The target is a co-chaperone DjlA N-terminal domain-containing protein from Pseudomonadota.

Target sequence: MSQKISPQAALIYTMITTSAVDNLMSDPELRRIGWIVKELPVFRDFDETSLIEHAQACGKLMSGPDGLIATLETIASALPEHLRETAYALACEVAVTDDVVIEERRFLQLLRQHLHLDKLTTSAIERGALARHQPL

Starting minibinder sequence: MSEEMIKELKYIGFAVLLALGYTEEEVKKLIKKFLKGLSEEEKEKIANEQLKEIKKWEKRLKK

Co-folded model of the target and the binder:
């Protein structure tokens, strides 16, 4: 069953699902999500205290039948076209905080497909995330 | 984001992993991955305590 959610909720679902699906529920990933929601313009006026409610709704959707695909469809249906690349970029920001190679993250492959983003675009976004998070 | 919010997000995420078919032992291994400076006995105790909370979340998500 597809759930109607706001564009901000769809971005939150994207980040939570990225962290959960690739078996990486690390503290750095979760803190990165917190920073994103607090600092980025797309979340201006977002009530940070509602984050747990959105995570619960996301978890409930993912726990249902065909939950991962249902979640991806819900995200895609809620995002305006101009935020699809933003969603992918936020997923990459979450994914890059782990020791798993970003190209090997299965959720990112599925997200690209459901958002209808081409490979050149998603590769550029991935490279940007990697460049931004290089150590000294 | 508060420490309590980070903890709740983590528990929801692990509950989702259980719903997706991960075993309790697989989830415990993930929990222990980030426990440093503790004996294996202490890590096992903490992981079992957290797993209890995670299983409560799993039940809530399936309602």
């Amino acid at each position: 069953m597809s759930q109607k959610i706001s564009p901000q909720a769809a971005l939150i679902y994207t980040m939570i699902t990225t962290s959960a699906v690739d078996n990486l529920m690390s503290d750095p990933e979760l803190r990165r999500i917190g920073w994103i929601v607090k600092e980025l313009p797309v979340f201006r006026d977002f009530d940070e205290t509602s984050l747990i409610e959105h995570a619960q709704a996301c978890g409930k959707l993912m726990s249902g039948p065909d939950g991962l695909i249902a979640t991806l469809e819900t995200i895609a249906s809620a995002l305006p076209e101009h935020l699809r690349e933003t969603a992918y970029a936020l997923a990459c920001e979450v994914a890059v905080t782990d020791d798993v190679v970003i190209e090997e993250r299965r959720f990112l492959q599925l997200l690209r497909q459901h958002l209808h983003l081409d490979k050149l675009t998603t590769s550029a976004i991935e490279r940007g995330a990697l460049a931004r998070h290089q150590p000294l | 984001m508060s420490e309590e919010m980070i903890k709740e997000l983590k528990y929801i995420g692990f509950a989702v992993l259980l719903a997706l078919g991960y075993t309790e032992e697989e989830v415990k291994k993930l929990i222990k991955k980030f426990l440093k400076g503790l004996s294996e006995e202490e890590k096992e105790k903490i992981a079992n305590e957290q797993l209890k909370e995670i299983k409560k979340w799993e039940k809530r998500l399936k309602k």

All structures and binding effects described here are predictions, and none has been measured.

The first candidate puts glutamine in place of Leu61, a residue in the binder's third helix that rests against the target's Gly59 and Lys60. With this mutation, the binder is predicted to bind less strongly than the starting design, which remains the running best until a candidate improves on it. No reliable pose emerges, but a polar amide probably covers this helical surface less well than a hydrocarbon does.

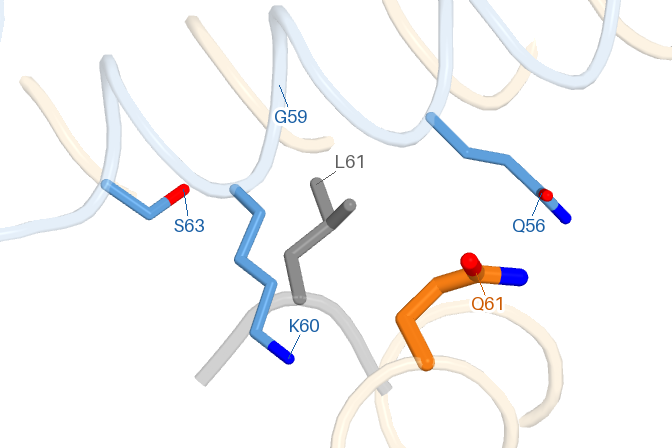
Glutamine in place of binder Leu61 is laid onto the earlier pose, with the old side chain gray, the new one orange, and target Gln56, Gly59, Lys60 and Ser63 blue. These views use one predicted model apiece and draw its polar contacts as dashes; the text counts only contacts that most of the models share.

The next candidate has leucine in place of Ile12, which meets target Ala55 from the binder's first helix. In this variant, predicted recognition of the target about equals that of the running best. Leucine keeps that contact and reaches target Gln56, while binder Met5 loses touch with target Ile52. The site seems to accept either aliphatic isomer, and the mutation is not carried forward.

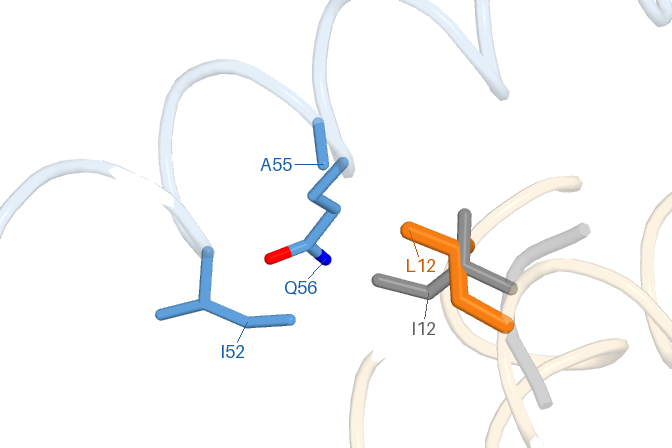
Leucine in place of binder Ile12 is shown with target Ile52, Ala55 and Gln56.

Four binder mutations come together: glutamine in place of Glu3, isoleucine in place of Met5, tyrosine in place of Leu9 and methionine in place of Tyr22. Glu3 forms a salt bridge with target Arg31, Met5 lies against target Glu48, Leu51 and Ile52, Leu9 meets target Ile52, and Tyr22 grazes target Val21. The predicted verdict is a loss. The pose is uncertain; removing the charge pair or crowding the nonpolar patch could each contribute.

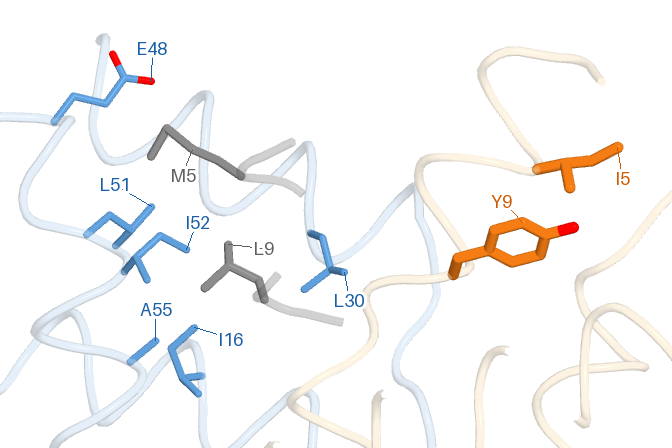
Tyrosine in place of binder Leu9 and isoleucine in place of Met5 are laid onto the earlier pose near target Glu48, Leu51 and Ile52.

At the binder's amino terminus, asparagine goes in place of Met1, which touches target Gly34 and makes a backbone hydrogen bond to target Glu48. If the binder is changed this way, it is expected to bind less strongly. The new contacts are unresolved. Since asparagine could offer the same backbone bond, the likelier cost is the loss of methionine's long nonpolar side chain.

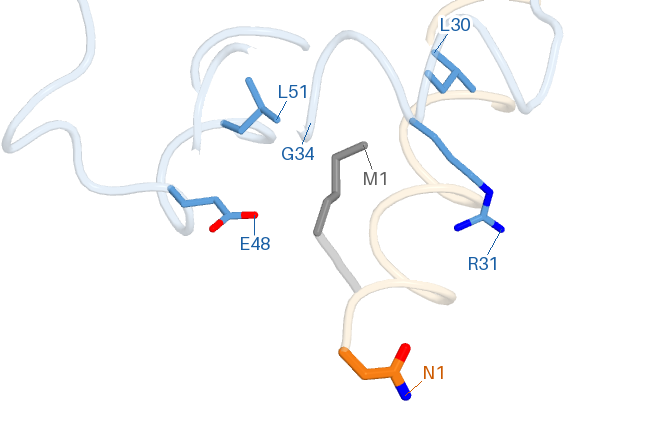
Asparagine in place of binder Met1 is overlaid on the earlier pose beside target Arg31, Gly34 and Glu48.

Another candidate carries glutamine in place of Ile12, the binder residue lying against target Ala55. In this variant, modelled recognition is poorer than in the running best. The binder cannot be placed with confidence, but the comparison with leucine suggests that nonpolar character matters more here than branching. The target alanine's methyl group offers an amide no hydrogen bond to repay the cost of shedding water.

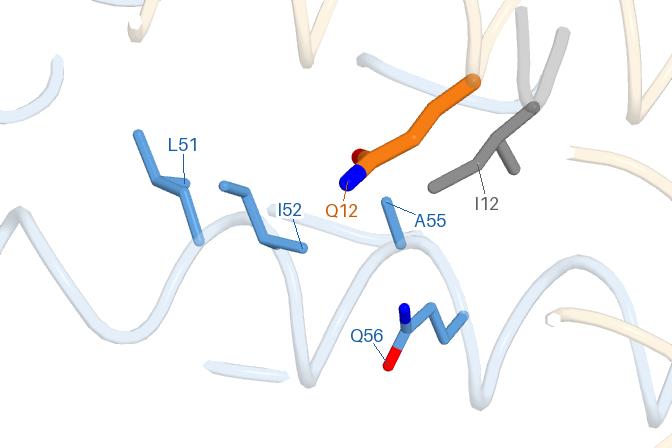
Glutamine in place of binder Ile12 appears with target Leu51, Ile52, Ala55 and Gln56.

The binder next receives glycine in place of Lys10, leucine in place of Ile12, glutamine in place of Ala19 and tyrosine in place of Leu61. Lys10 pairs with target Asp27 and leans on target Leu30, Ile12 meets target Ala55, Ala19 meets target Ser63, and Leu61 covers target Gly59 and Lys60. The computed verdict is a large loss, with no dependable pose. Leucine at 12 is tolerated alone, so suspicion falls on the others or on the combination. Glycine, for example, removes a salt bridge and tends to destabilize helices.

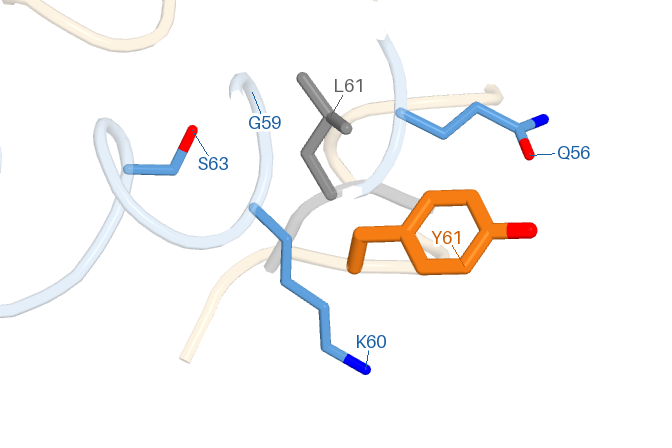
Tyrosine in place of binder Leu61 is laid onto the earlier pose by target Gln56, Gly59, Lys60 and Ser63.

Both ends of the binder change with tyrosine in place of Met1, phenylalanine in place of Met5, threonine in place of Leu61 and aspartate in place of Lys63. Between them, the methionines contact target Gly34, Glu48, Leu51 and Ile52. Leu61 meets target Gly59 and Lys60, and Lys63 brushes the latter. So mutated, the binder is predicted to bind less strongly. Its placement is unclear, though rigid rings may fit poorly where flexible methionines sat, and threonine offers less nonpolar surface than leucine.

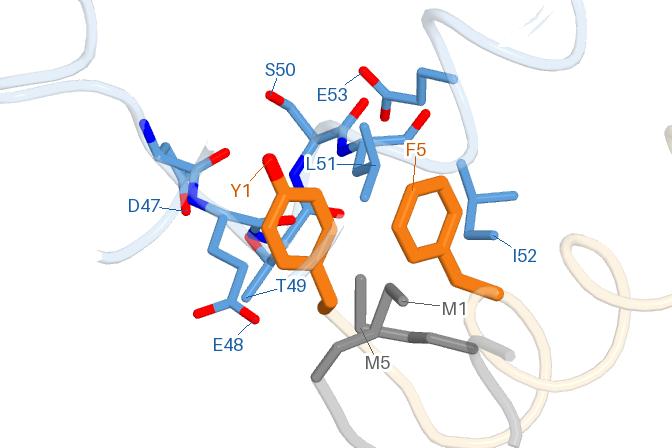
Tyrosine in place of binder Met1 and phenylalanine in place of Met5 are overlaid on the earlier pose near target Glu48, Leu51 and Ile52.

A single mutation puts asparagine in place of binder Leu61, over target Gly59 and Lys60. Predicted recognition in this variant is poorer than in the running best. No trustworthy structure results, but the agreement with glutamine suggests that amides suit this spot badly. Glycine leaves a flat patch on a helix, which a sizable nonpolar side chain can cover.

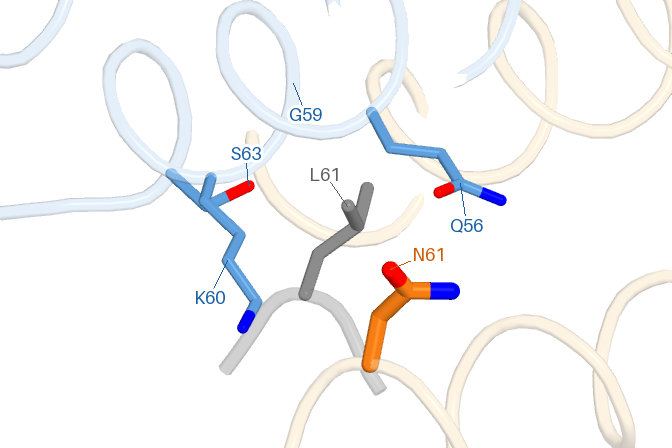
Asparagine in place of binder Leu61 is shown with target Gln56, Gly59, Lys60 and Ser63.

The following candidate combines valine in place of Ile12, phenylalanine in place of Leu17, tyrosine in place of Phe34 and leucine in place of Arg60. Binder Ile12 and Phe34 sit against target Ala55 and Ser26 respectively, while Leu17 and Arg60 only skim target Ala20 and Gln56. The predicted verdict is a loss. Without a settled pose, the effect of shortening residue 12 cannot be separated from those of the other mutations.

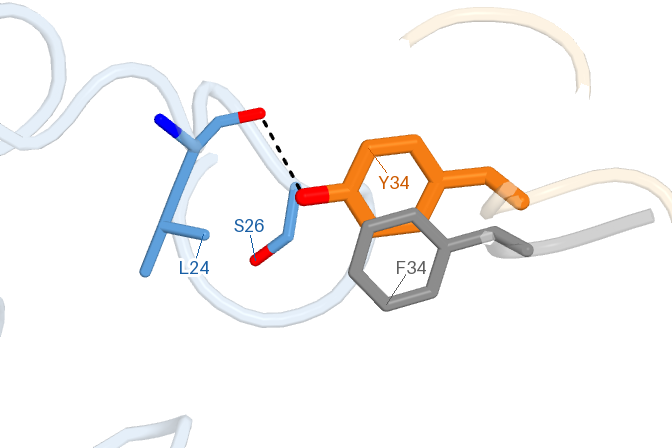
Tyrosine in place of binder Phe34 appears beside target Leu24 and Ser26.

In and just beyond the binder's first helix come isoleucine in place of Leu9, phenylalanine in place of Lys10, methionine in place of Gly13 and phenylalanine in place of Tyr22. Leu9 contacts target Ile52, and Lys10 target Asp27 and Leu30. Gly13 scarcely reaches target Ala20 and Met25, and Tyr22 grazes target Val21. With these mutations, the binder is expected to bind less strongly. The geometry is uncertain, but the salt bridge to Asp27 cannot survive, and methionine may need more room than glycine leaves.

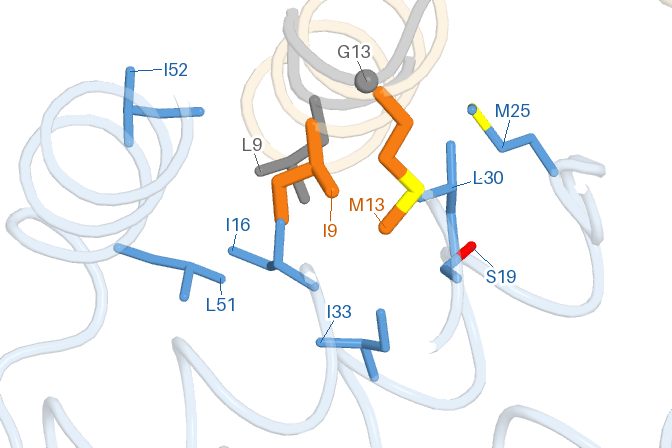
Isoleucine in place of binder Leu9 and methionine in place of Gly13 are shown with target Ile16, Met25, Leu30 and Ile52.

Phenylalanine in place of binder Met5 now appears alone, at the contact with target Glu48, Leu51 and Ile52. In this variant, computed recognition falls below that of the running best. Although the new contacts cannot be read reliably, both residues are hydrophobic, so shape is the likely difficulty. Methionine can bend around neighbors that a flat ring would run into.

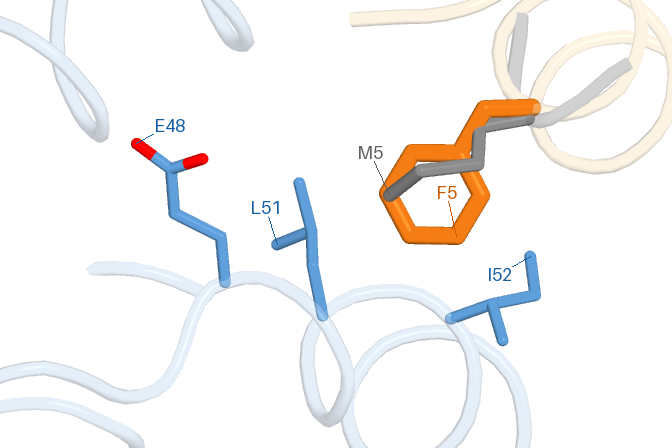
Phenylalanine in place of binder Met5 appears with target Glu48, Leu51 and Ile52.

Near the end of the binder's first helix, lysine goes in place of Ala19, whose methyl group touches target Ser63. The modelled verdict is a loss. No convincing pose is found; a long, charged side chain may be hard to accommodate so close to the target.

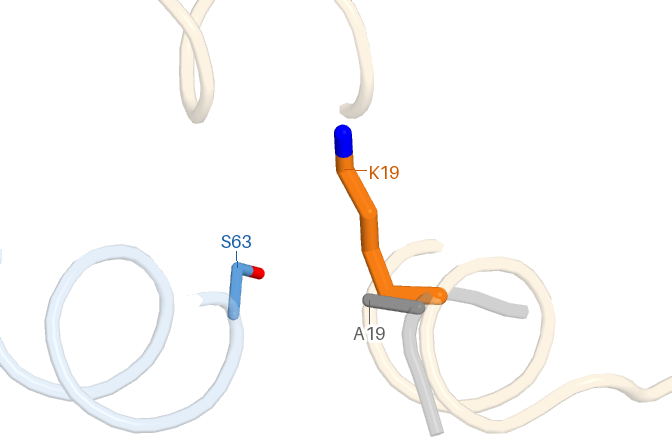
Lysine in place of binder Ala19 is shown beside target Ser63.

At the same contact with target Ser63, another candidate has valine in place of binder Ala19. With this mutation, the binder is predicted to bind far more strongly, and it becomes the running best. Valine still meets Ser63, while binder Leu61 gains a backbone hydrogen bond to that serine and binder Val16 loses contact with target Gly59. A compact addition of nonpolar bulk may seat this end of the binder better, though such modest contact changes do not fully explain the size of the gain.

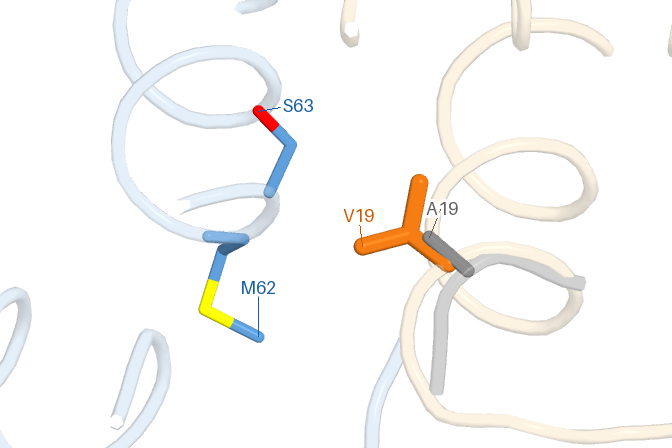
Valine in place of binder Ala19 is shown with target Met62 and Ser63.

With Val19 retained, leucine goes in place of Phe34, which rests on target Ser26 from the binder's second helix. In this variant, predicted recognition is improved over the running best, and the mutation is kept. Leucine preserves the serine contact, and binder Leu17 now settles against target Ala20. A bulky ring may be unnecessary beside this small polar loop residue, and removing it may let the first helix sit closer.

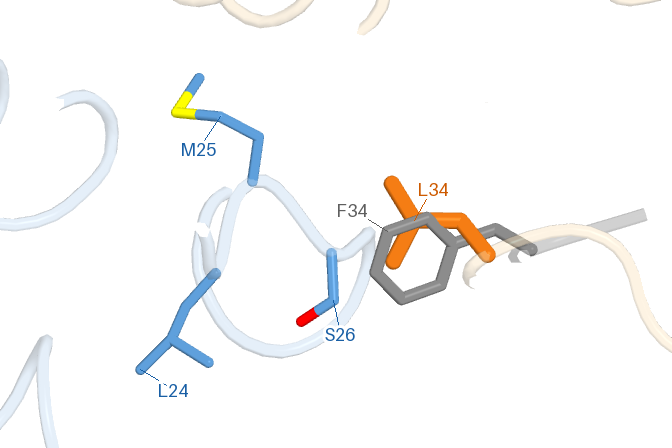
Leucine in place of binder Phe34 appears with target Leu24, Met25 and Ser26.

The binder carrying Val19 and Leu34 next takes tyrosine in place of Leu38, a loop residue with no persistent target contact. The predicted verdict is a large loss, so Leu38 stays. Tyrosine makes no lasting contact either, yet the binder adopts a different pose. Direct contacts do not explain this result; the leucine may help hold the binder's own helices in position.

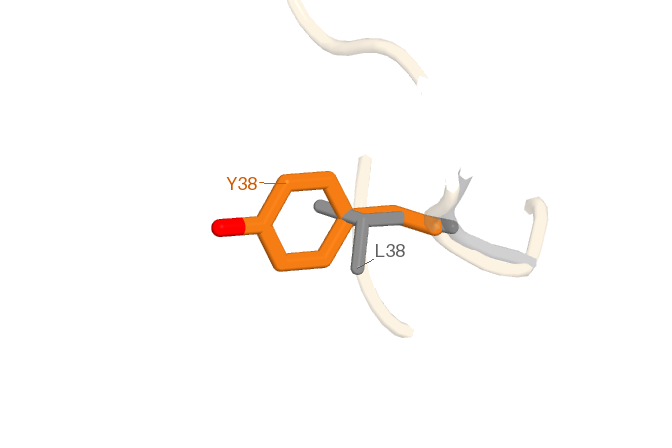
Tyrosine in place of binder Leu38 is shown with the old binder laid onto the new pose and no target residue near enough to draw.

The next candidate has isoleucine in place of Val16, glutamine in place of Leu34, phenylalanine in place of Leu61 and glutamine in place of Lys63. In the running best, Val16 touches target Met62, Leu34 touches target Ser26, and Lys63 has no regular partner on the target. Leu61 lies on target Gln56 and Gly59 and makes its backbone bond to target Ser63. If the binder takes these mutations, it is expected to bind more strongly, and all four pass into the running best.

Binder Ile16 reaches target Ala20 and Gly59 as well as Met62. Binder Gln34 trades the serine contact for hydrogen bonds to the backbone of target Leu24 and Met25, and Phe61 keeps the leucine's contacts while adding target Lys60. Binder Gln63 remains unengaged, and binder Ile12 gains a contact with target Ile52. Fuller nonpolar packing and an amide matched to exposed loop backbone are both plausible benefits, but no single mutation can take the credit.

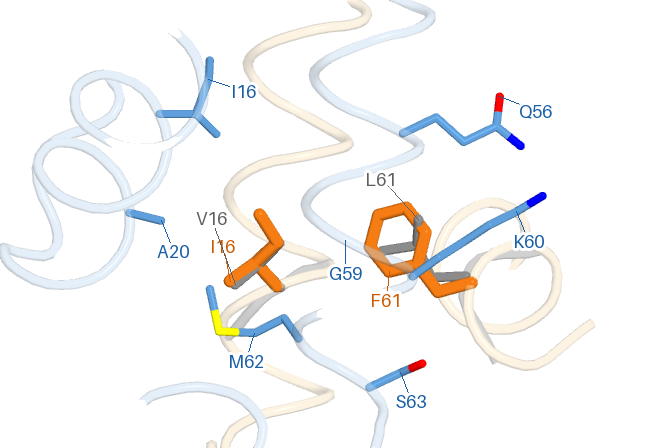
Phenylalanine in place of binder Leu61 and isoleucine in place of Val16 appear with target Ala20, Gln56, Gly59, Lys60, Met62 and Ser63.

On this background come tyrosine in place of Met5, isoleucine in place of Leu9, tyrosine in place of Ile12 and aspartate in place of Tyr22. The first three binder residues surround target Ile52 and between them also touch target Glu48, Leu51 and Ala55, whereas Tyr22 has no stable contact. In this variant, predicted recognition is far poorer than in the running best, which stands. No pose is well supported, but two large phenol rings could overfill a patch that aliphatic side chains already cover.

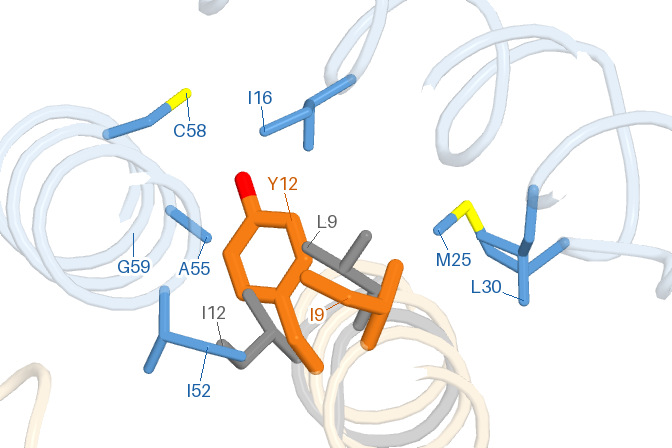
Isoleucine in place of binder Leu9 and tyrosine in place of Ile12 are shown with target Leu30, Ile52, Ala55 and Gly59.

Another combination puts glycine in place of Glu8, methionine in place of Lys10, glutamine in place of Tyr22 and serine in place of Phe61. Binder Glu8 brushes target Ile52, Lys10 engages target Asp27 and Leu30, Tyr22 makes no consistent contact, and Phe61 meets target Gln56, Gly59, Lys60 and Ser63. The computed verdict is a large loss, and none of the mutations is kept. The binder's position is unresolved; a weakened helix, a missing salt bridge and the loss of the ring at 61 may all contribute.

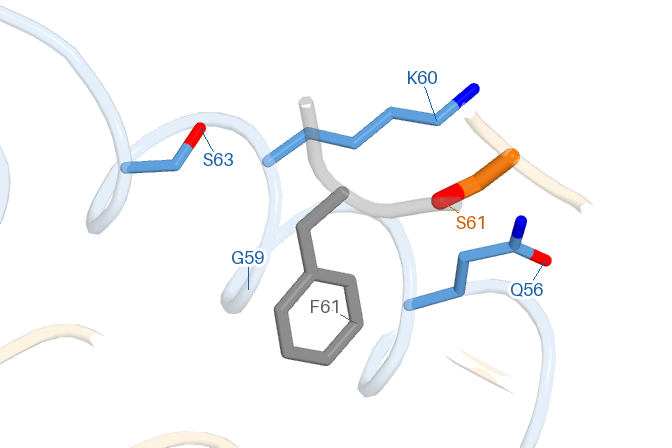
Serine in place of binder Phe61 is laid onto the earlier pose near target Gln56, Gly59, Lys60 and Ser63.

The best design overall differs from the start by Ile16, Val19, Gln34, Phe61 and Gln63. It is predicted to bind far better than the start, and its interface is modelled with confidence.

Final binder sequence: MSEEMIKELKYIGFAILLVLGYTEEEVKKLIKKQLKGLSEEEKEKIANEQLKEIKKWEKRFKQ

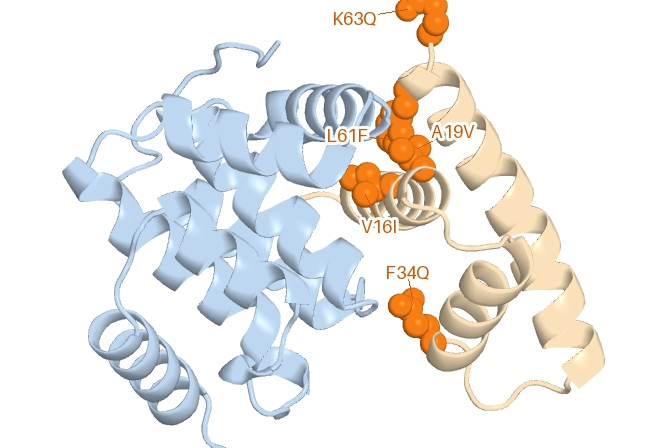
The final complex is shown with the target pale blue, the binder pale orange, and the side chains that differ from the start as orange spheres.

The predictions favor a binder whose first helix presents a long, mostly aliphatic face. Its Met5, Leu9 and Ile12 gather around target Ile52, while Met1 covers target Gly34, Ile6 lies on target Leu30 and Arg31, and Phe14 meets target Met25. Further along, binder Ile16, Leu17, Val19 and Leu20 cover the surface formed by target Ala20, Gly59, Met62 and Ser63, with compact, nonpolar valine at 19 giving the largest predicted gain from a single mutation. Complementary charges flank this face, binder Glu3 pairing with target Arg31 and binder Lys10 with target Asp27.

On the binder's third helix, the predictions favor large nonpolar side chains, with Trp57 and Phe61 lying along the target helix from Ile52 to Ser63. At binder position 34 they prefer leucine to phenylalanine, and the best combination has a glutamine that bonds to the target's loop backbone. They disfavor polar amides at binder positions 1, 12 and 61, phenylalanine at 5, lysine at 19, and tyrosine at 38, even though that loop position lies outside the interface.